# Reading a minibinder's interface with a Spiroplasma protein

Target, Phage-Associated Protein from Spiroplasma phoeniceum: MKAYKLSEYIIQRIYEINNGVEHKCEITQLKLQKSLYFIYVYFLVNKQQKLFNDKFERWDLGPVIKNIYSKYKKYRDKPIEVPKNKVKLNKITNLEKIELDSLLFELNKFSTTKLIDFSHECDPWKETPKNKNISDEKIINYYSKNDLFKLLGIKNYTLLDLSTIRYD

Starting minibinder, 86 residues: DEIIPFDFSEIDADDPEEAAEDVMEILVRFLARIKFNSSKEELREIKEQLEEVMKEFDEDLKNLFGYDFFKDQFEQLRELLDEKLA

Structure prediction before any mutation:
Amino acid sequence: MKAYKLSEYIIQRIYEINNGVEHKCEITQLKLQKSLYFIYVYFLVNKQQKLFNDKFERWDLGPVIKNIYSKYKKYRDKPIEVPKNKVKLNKITNLEKIELDSLLFELNKFSTTKLIDFSHECDPWKETPKNKNISDEKIINYYSKNDLFKLLGIKNYTLLDLSTIRYD
Amino acid sequence: DEIIPFDFSEIDADDPEEAAEDVMEILVRFLARIKFNSSKEELREIKEQLEEVMKEFDEDLKNLFGYDFFKDQFEQLRELLDEKLA
């Protein structure tokens, strides 16, 4: 798929997740970029699937896809307008869509600042020179040894531990 | 085949973030049962339970924080079951 299509999907799903909270219905570009990055990491490492060919550059506030930044820079620091039509993702299974949505649910709980700080603590960002592409090799090397879900302290809905399955 | 509780009457709608966490836990437990079962008989039983949970969700939690998100998630679980049962 294209990173822009996933961006539209994330914007719409975050709006849906937050619809019951009057003050958190929409997402900013900065949180969108960090969500894109950690979703990309999940699929690349945990699913062994390159989700898109768009590249993350190493910027001061964490990983950024430049053409996505250009698309949404008109919103500056304000929330991005939610797509009006239902966004559908191509070439993703029903299981993978459920896993993506569950990861979005967990990522939405973090502040933008927390997601930025987390990206700064990880080697792919630290070891990439400013404004250069963060390589898939660096991502795989780091997150194969440092599980994303453990590092974030979130539930891994794709690999439910037996304590939650065998409850009762 | 441990049945994870799906009684939505225990969910406190006055705490919408906690309520959403409880519904997500139910979804997660269904997903685990679907992923770890290959028996079509067991998958049919899971589908019957999912259909009942979806009915109760629509009846009892239509005003839930994130209702449209969770409704779509339950529908996707049903689609996953239908794929495995095909």
């Amino acid at each position: 798929m294209k990173a822009y299509k996933l961006s539209e999907y994330i914007i719409q799903r975050i709006y849906e997740i937050n619809n019951g909270v009057e003050h958190k219905c929409e997402i900013t570009q900065l949180k969108l970029q960090k969500s894109l990055y950690f979703i990309y990491v999940y699929f690349l490492v945990n699913k062994q699937q390159k989700l898109f060919n768009d590249k993350f550059e190493r910027w001061d506030l964490g990983p950024v896809i430049k053409n996505i930044y250009s698309k949404y820079k008109k919103y500056r620091d304000k929330p991005i307008e939610v797509p009006k039509n239902k966004v559908k993702l191509n070439k993703i299974t029903n299981l993978e869509k459920i896993e993506l949505d569950s990861l979005l649910f967990e990522l939405n709980k973090f502040s933008t600042t927390k997601l930025i700080d987390f990206s700064h603590e990880c080697d792919p960002w630290k070891e990439t020179p400013k404004n250069k592409n963060i390589s898939d090799e660096k991502i795989i090397n780091y997150y194969s040894k440092n599980d994303l879900f453990k590092l974030l302290g979130i539930k891994n809905y794709t690999l439910l531990d037996l304590s939650t399955i065998r409850y009762d | 085949d441990e049945i994870i509780p799906f009684d939505f009457s225990e969910i406190d709608a006055d705490d919408p973030e906690e309520a959403a966490e409880d519904v997500m836990e139910i979804l997660v437990r269904f997903l685990a049962r679907i992923k770890f079962n290959s028996s079509k008989e067991e998958l049919r039983e899971i589908k019957e339970q999912l259909e009942e949970v979806m009915k109760e969700f629509d009846e009892d939690l239509k005003n839930l924080f994130g209702y449209d998100f969770f409704k779509d998630q339950f529908e996707q679980l049903r689609e996953l079951l239908d794929e495995k049962l095909a």

The site is mostly helical, with nonpolar target residues L95, I98 and F105 among charged neighbours such as R13, K97, D101 and K109. The binder meets it with helix 1, helix 3 and a loop. All structures and binding outcomes here are computed predictions, not measurements.

Each mutant is built on, and compared with, the parent, meaning the best design so far. Residues belong to the binder unless marked as the target's.

## The loops and helix 3

Problem: How would binding shift with I3V?

Solution: It is predicted to stay about level. Neither side chain makes lasting target contact from this loop, which probably explains the tolerance. The parent stays.

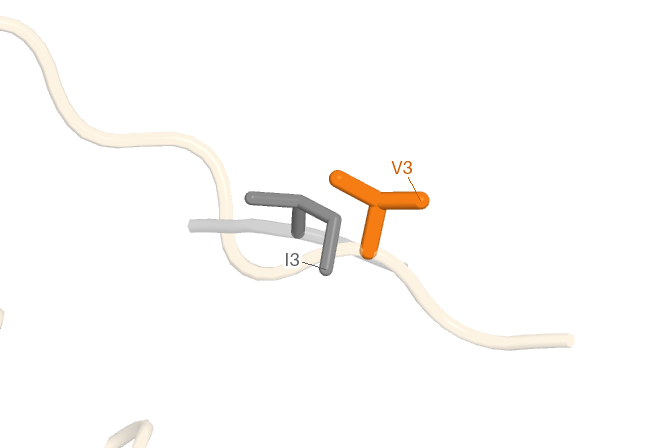
I3V, with the old side chain gray and the new orange; target residues, blue in close-ups, are too distant to appear. The close-ups each come from a single predicted structure, whose polar contacts are dashed; a bond that most other predictions lack is treated as absent in the text.

Problem: Your budget covers only mutants that improve binding. Does F69D with D72E qualify?

Solution: It doesn't; predicted binding falls. In helix 3, F69 rests against target R13, E16, I17, D101 and F105, while D72 forms salt bridges with target R13, K86 and K97. The mutant cannot be placed reliably. Losing the ring seems more disruptive than lengthening the acid, but neither substitution is isolated. Both are dropped.

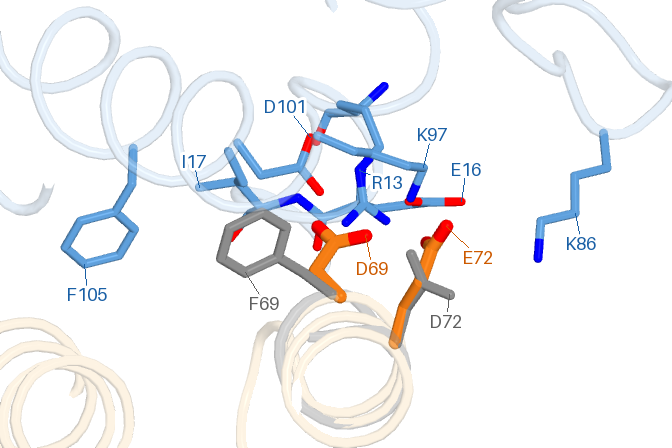
F69D and D72E overlaid on the parent's pose, near target R13, K86, K97 and F105.

Problem: What impact does F65N with F69E have on binding strength?

Solution: Predicted strength decreases. The parent's loop residue F65 touches target V21, and F69 lies near acidic target E16 and D101. A glutamate there might be repelled, though the paired substitutions and an uncertain pose leave the cause open. The parent stays.

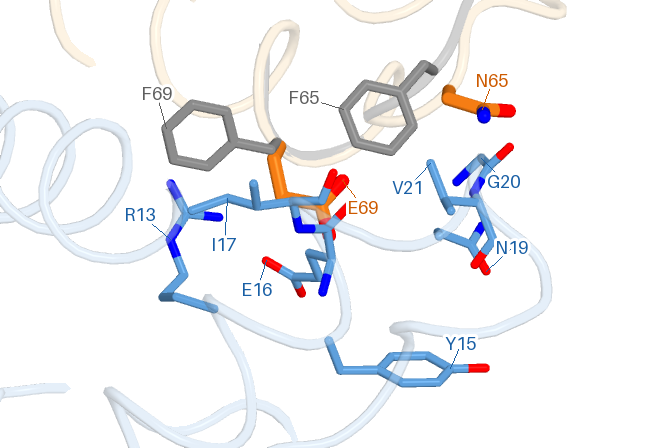
F65N and F69E overlaid on the parent's pose, near target R13, E16, I17 and V21.

## Helix 1 and its neighbours on helix 3

Problem: Would L31M tighten or loosen the grip on the target?

Solution: Neither, by prediction. L31 in helix 1 contacts target I98, and methionine also reaches target L95. Either nonpolar side chain appears adequate, and L31 is retained.

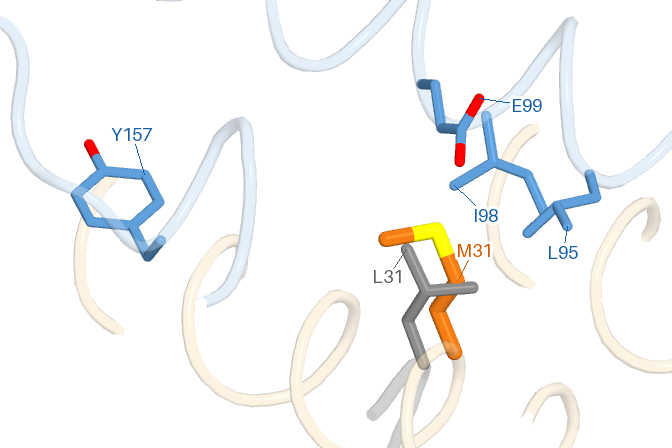
L31M beside target L95, I98, E99 and Y157.

Problem: Had the binder carried E21K, would it hold the target more firmly?

Solution: No, it is expected to hold less firmly. E21 in helix 1 forms a salt bridge with target K109, although acidic target E106 is close. Lysine may sit poorly beside the target's lysine, but its placement is uncertain, and one substitution cannot establish a charge rule. E21 stays.

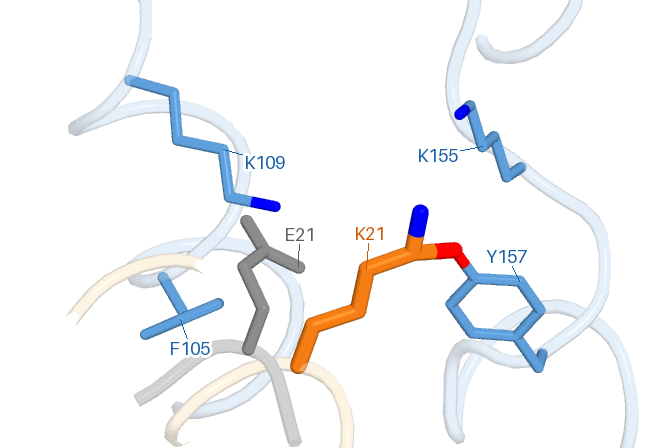
E21K beside target F105, K109, K155 and Y157.

Problem: Does K35L with Q73M gain or lose affinity against the parent?

Solution: It gains greatly in predicted affinity. In helix 1, K35 gives up a salt bridge to target E99 and a hydrogen bond to the target T158 backbone, and L35 settles against target L95. In helix 3, M73 touches target D101 as glutamine does. Meanwhile V28 shifts from target L160 to target T158, and L31 leaves target I98.

Nonpolar side chains may suit this surface because they shed water more cheaply, but neither substitution earns the credit alone. Both enter the new parent.

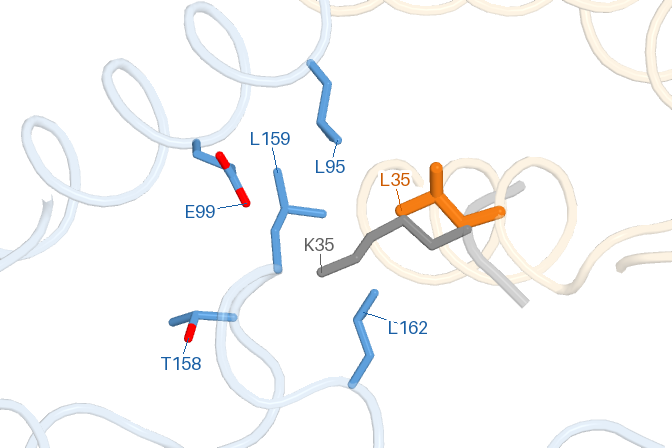
K35L beside target L95, E99 and T158.

Problem: How would binding shift with R33Q and D68E?

Solution: Little shift is predicted. Position 33 in helix 1 and position 68 in helix 3 lack persistent target contacts before and after. L80 picks up target I98 without evident benefit, and the parent stays.

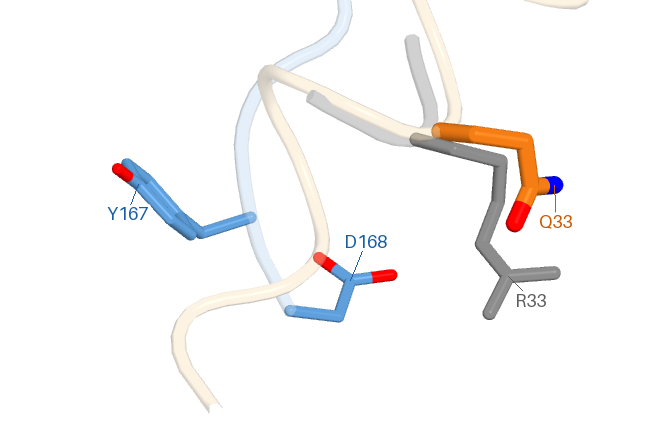
R33Q beside target Y167 and D168.

Problem: You can afford only improvements in binding. Does E21R with Q76M qualify?

Solution: It doesn't; predicted binding is flat. R21 loses the salt bridge and only grazes target F105 and K109, while M76 in helix 3 preserves packing against target K97 and I98. L31 regains target I98, and F69's backbone hydrogen-bonds to target R13. Arginine may be tolerated better than lysine, or other changes may offset its cost. Neither substitution is kept.

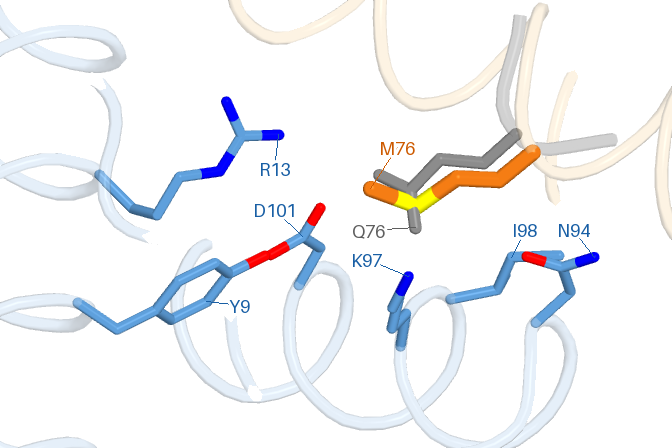
Q76M beside target N94, K97, I98 and D101.

Problem: What impact does M24Q have on binding strength?

Solution: Computed strength decreases. M24 in helix 1 lies against target F105. Glutamine keeps that contact and adds a hydrogen bond to target S102, which perhaps fails to repay the cost of burying a polar amide. M24 stays.

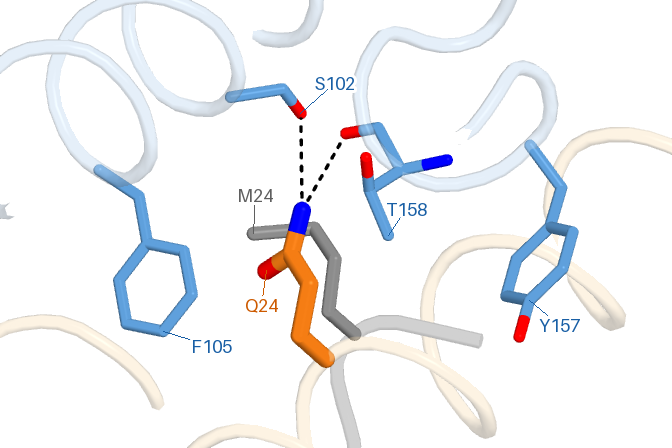
M24Q beside target S102, F105 and Y157.

Problem: Would L31V tighten or loosen the grip?

Solution: Neither is expected. In this parent, L31 contacts target L95 and L159, whereas the shorter valine merely brushes target L95 and I98. Close packing here may be dispensable, or offset by new contacts from M24 to target S102 and F69's backbone to target R13. L31 stays.

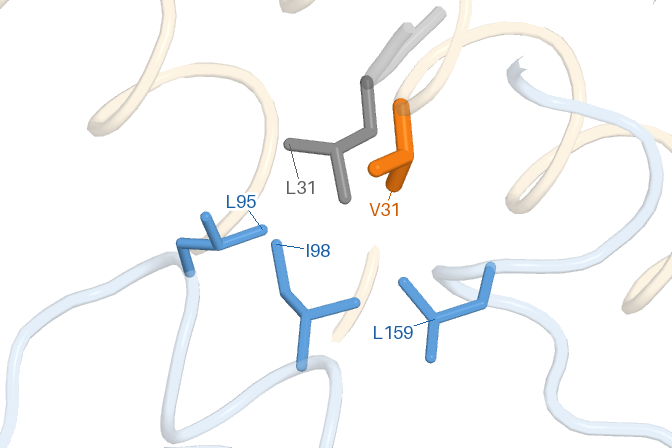
L31V beside target L95, I98 and L159.

Problem: Had the binder carried E21S and M73N, would it hold more firmly?

Solution: No, its predicted hold is far weaker. Serine cannot form E21's salt bridge with target K109, and asparagine is shorter and more polar than the methionine against target D101. Either loss could matter, and no dependable pose emerges to explain the drop. Both are discarded.

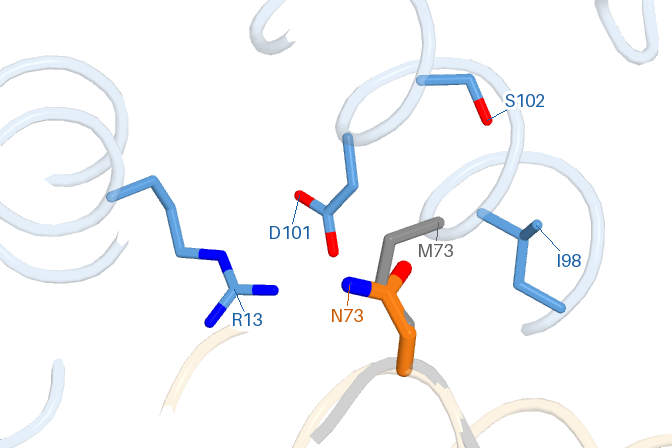
M73N overlaid on the parent's pose, near target R13, I98, D101 and S102.

Problem: Does E21Q with L80M gain or lose affinity?

Solution: Neither; modelled affinity is conserved. Q21 replaces the salt bridge to target K109 with a hydrogen bond, suggesting that a neutral partner can serve. In helix 3, M80 meets target L95 as leucine does. L31 also gains target I98, and F69's backbone bonds to target R13. The parent stays.

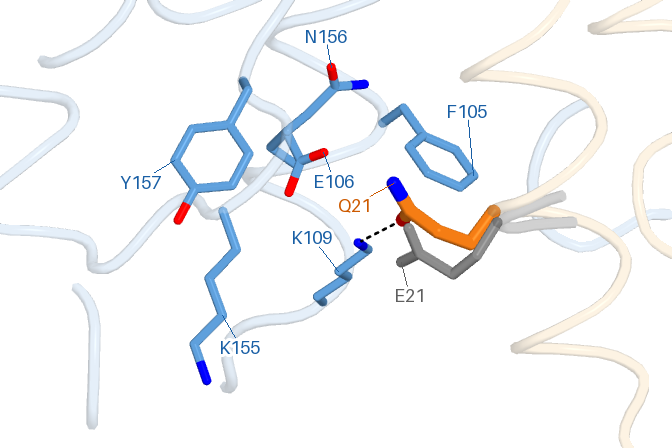
E21Q beside target F105, E106 and K109.

Problem: How would binding shift with E21F and L31K?

Solution: It is predicted to weaken sharply. Phenylalanine removes the polar partner of target K109, and lysine brings charge to a position facing nonpolar target L95 and L159. Both are plausible costs, but the mutant's placement is unresolved. Neither is kept.

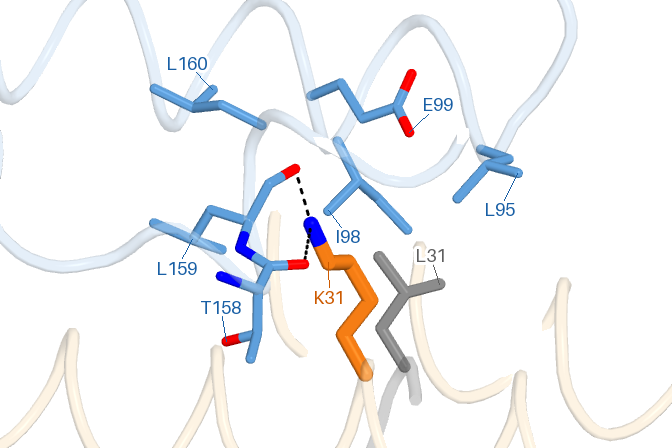
L31K beside target L95, I98, E99 and L159.

## The loop before helix 3 and the two contact helices

Problem: With funds only for stronger binders, does A20K with F65Q qualify?

Solution: It qualifies; predicted binding rises. K20 in helix 1 keeps alanine's contact with target F105. In the loop, Q65 retains target N18 but leaves target V21. L31 and L80 both gain target I98, and F69's backbone bonds to target R13. Lysine's longer chain may cover the target's ring better, or glutamine may suit the polar surroundings; their contributions are not separated. Both join the parent.

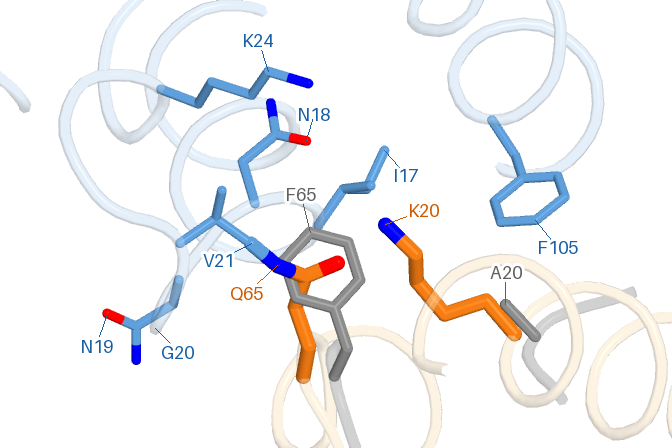
A20K and F65Q with target N18, N19, V21 and F105.

Problem: What impact does M24E with Q65L have on binding strength?

Solution: Predicted strength decreases steeply, with no trustworthy pose. Glutamate puts charge where M24 meets target F105, and leucine removes the amide beside target N18. A cost at position 24 would agree with M24Q, though Q65L may contribute. The parent stays.

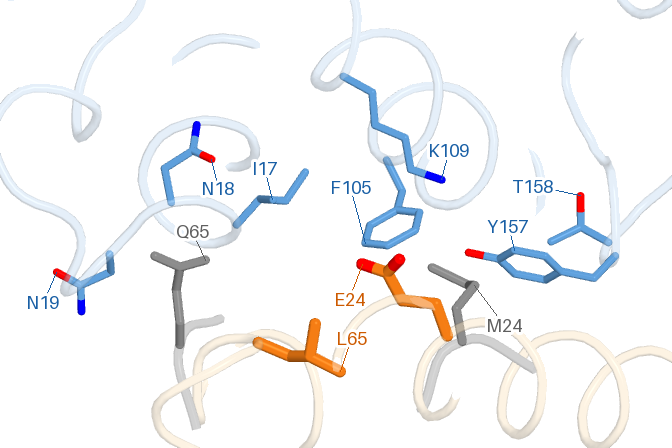
M24E and Q65L overlaid on the parent's pose, near target N18, F105 and Y157.

Problem: Would Q76T tighten or loosen the grip?

Solution: It is predicted to tighten it. In helix 3, threonine keeps glutamine's packing against target K97 and I98 and adds target N94, while L80 loses target I98. Since the mutant containing the longer M76 shows no gain, a compact, branched side chain may fit better. Q76T is kept.

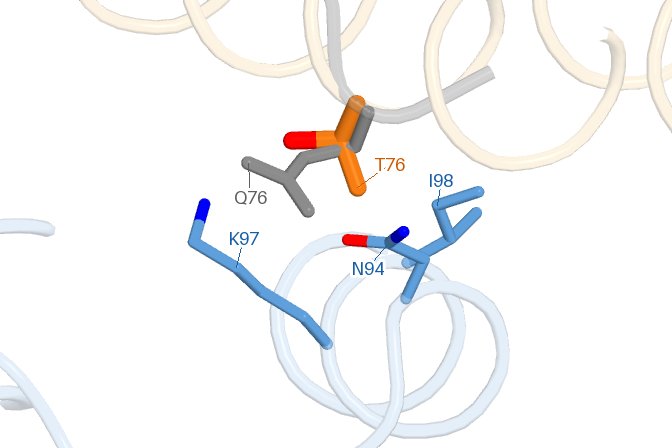
Q76T beside target N94, K97 and I98.

## The whole interface

The best design carries A20K, K35L, F65Q, Q73M and Q76T, and is predicted to bind far better than the start, with a confidently modelled interface.

Its sequence: DEIIPFDFSEIDADDPEEAKEDVMEILVRFLARILFNSSKEELREIKEQLEEVMKEFDEDLKNLQGYDFFKDMFETLRELLDEKLA

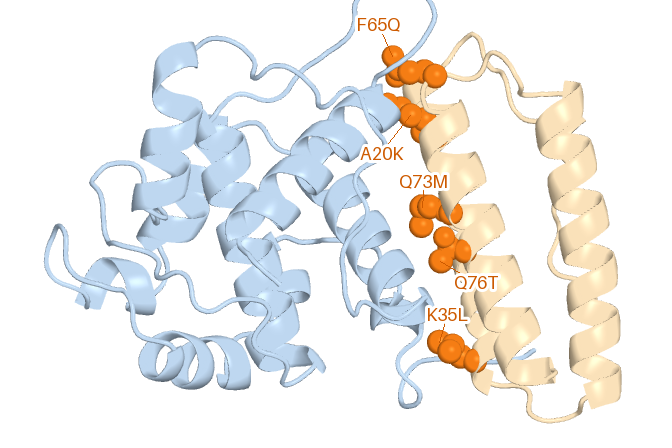
The final complex, target pale blue and binder pale orange, with side chains that differ from the start as orange spheres.

For this target, the predictions favor nonpolar cover: M24, F69 and F70 on target F105, L31 and L77 on target I98, and L35 and L80 on target L95. They also favor compact threonine at 76. L35 with M73, and K20 with Q65, are supported only as pairs.

Around that packing, the favored design sets acidic D72 against target R13, K86 and K97, E83 against target N94, and E21 against target K109. Position 21 tolerates glutamine or arginine in the combinations tried, and position 31 accepts methionine or valine.

The predictions argue against lysine at 21 and polar replacements for M24. With less certainty, because the evidence comes from double mutants, they also discourage acids at 69, lysine at 31 and asparagine at 73.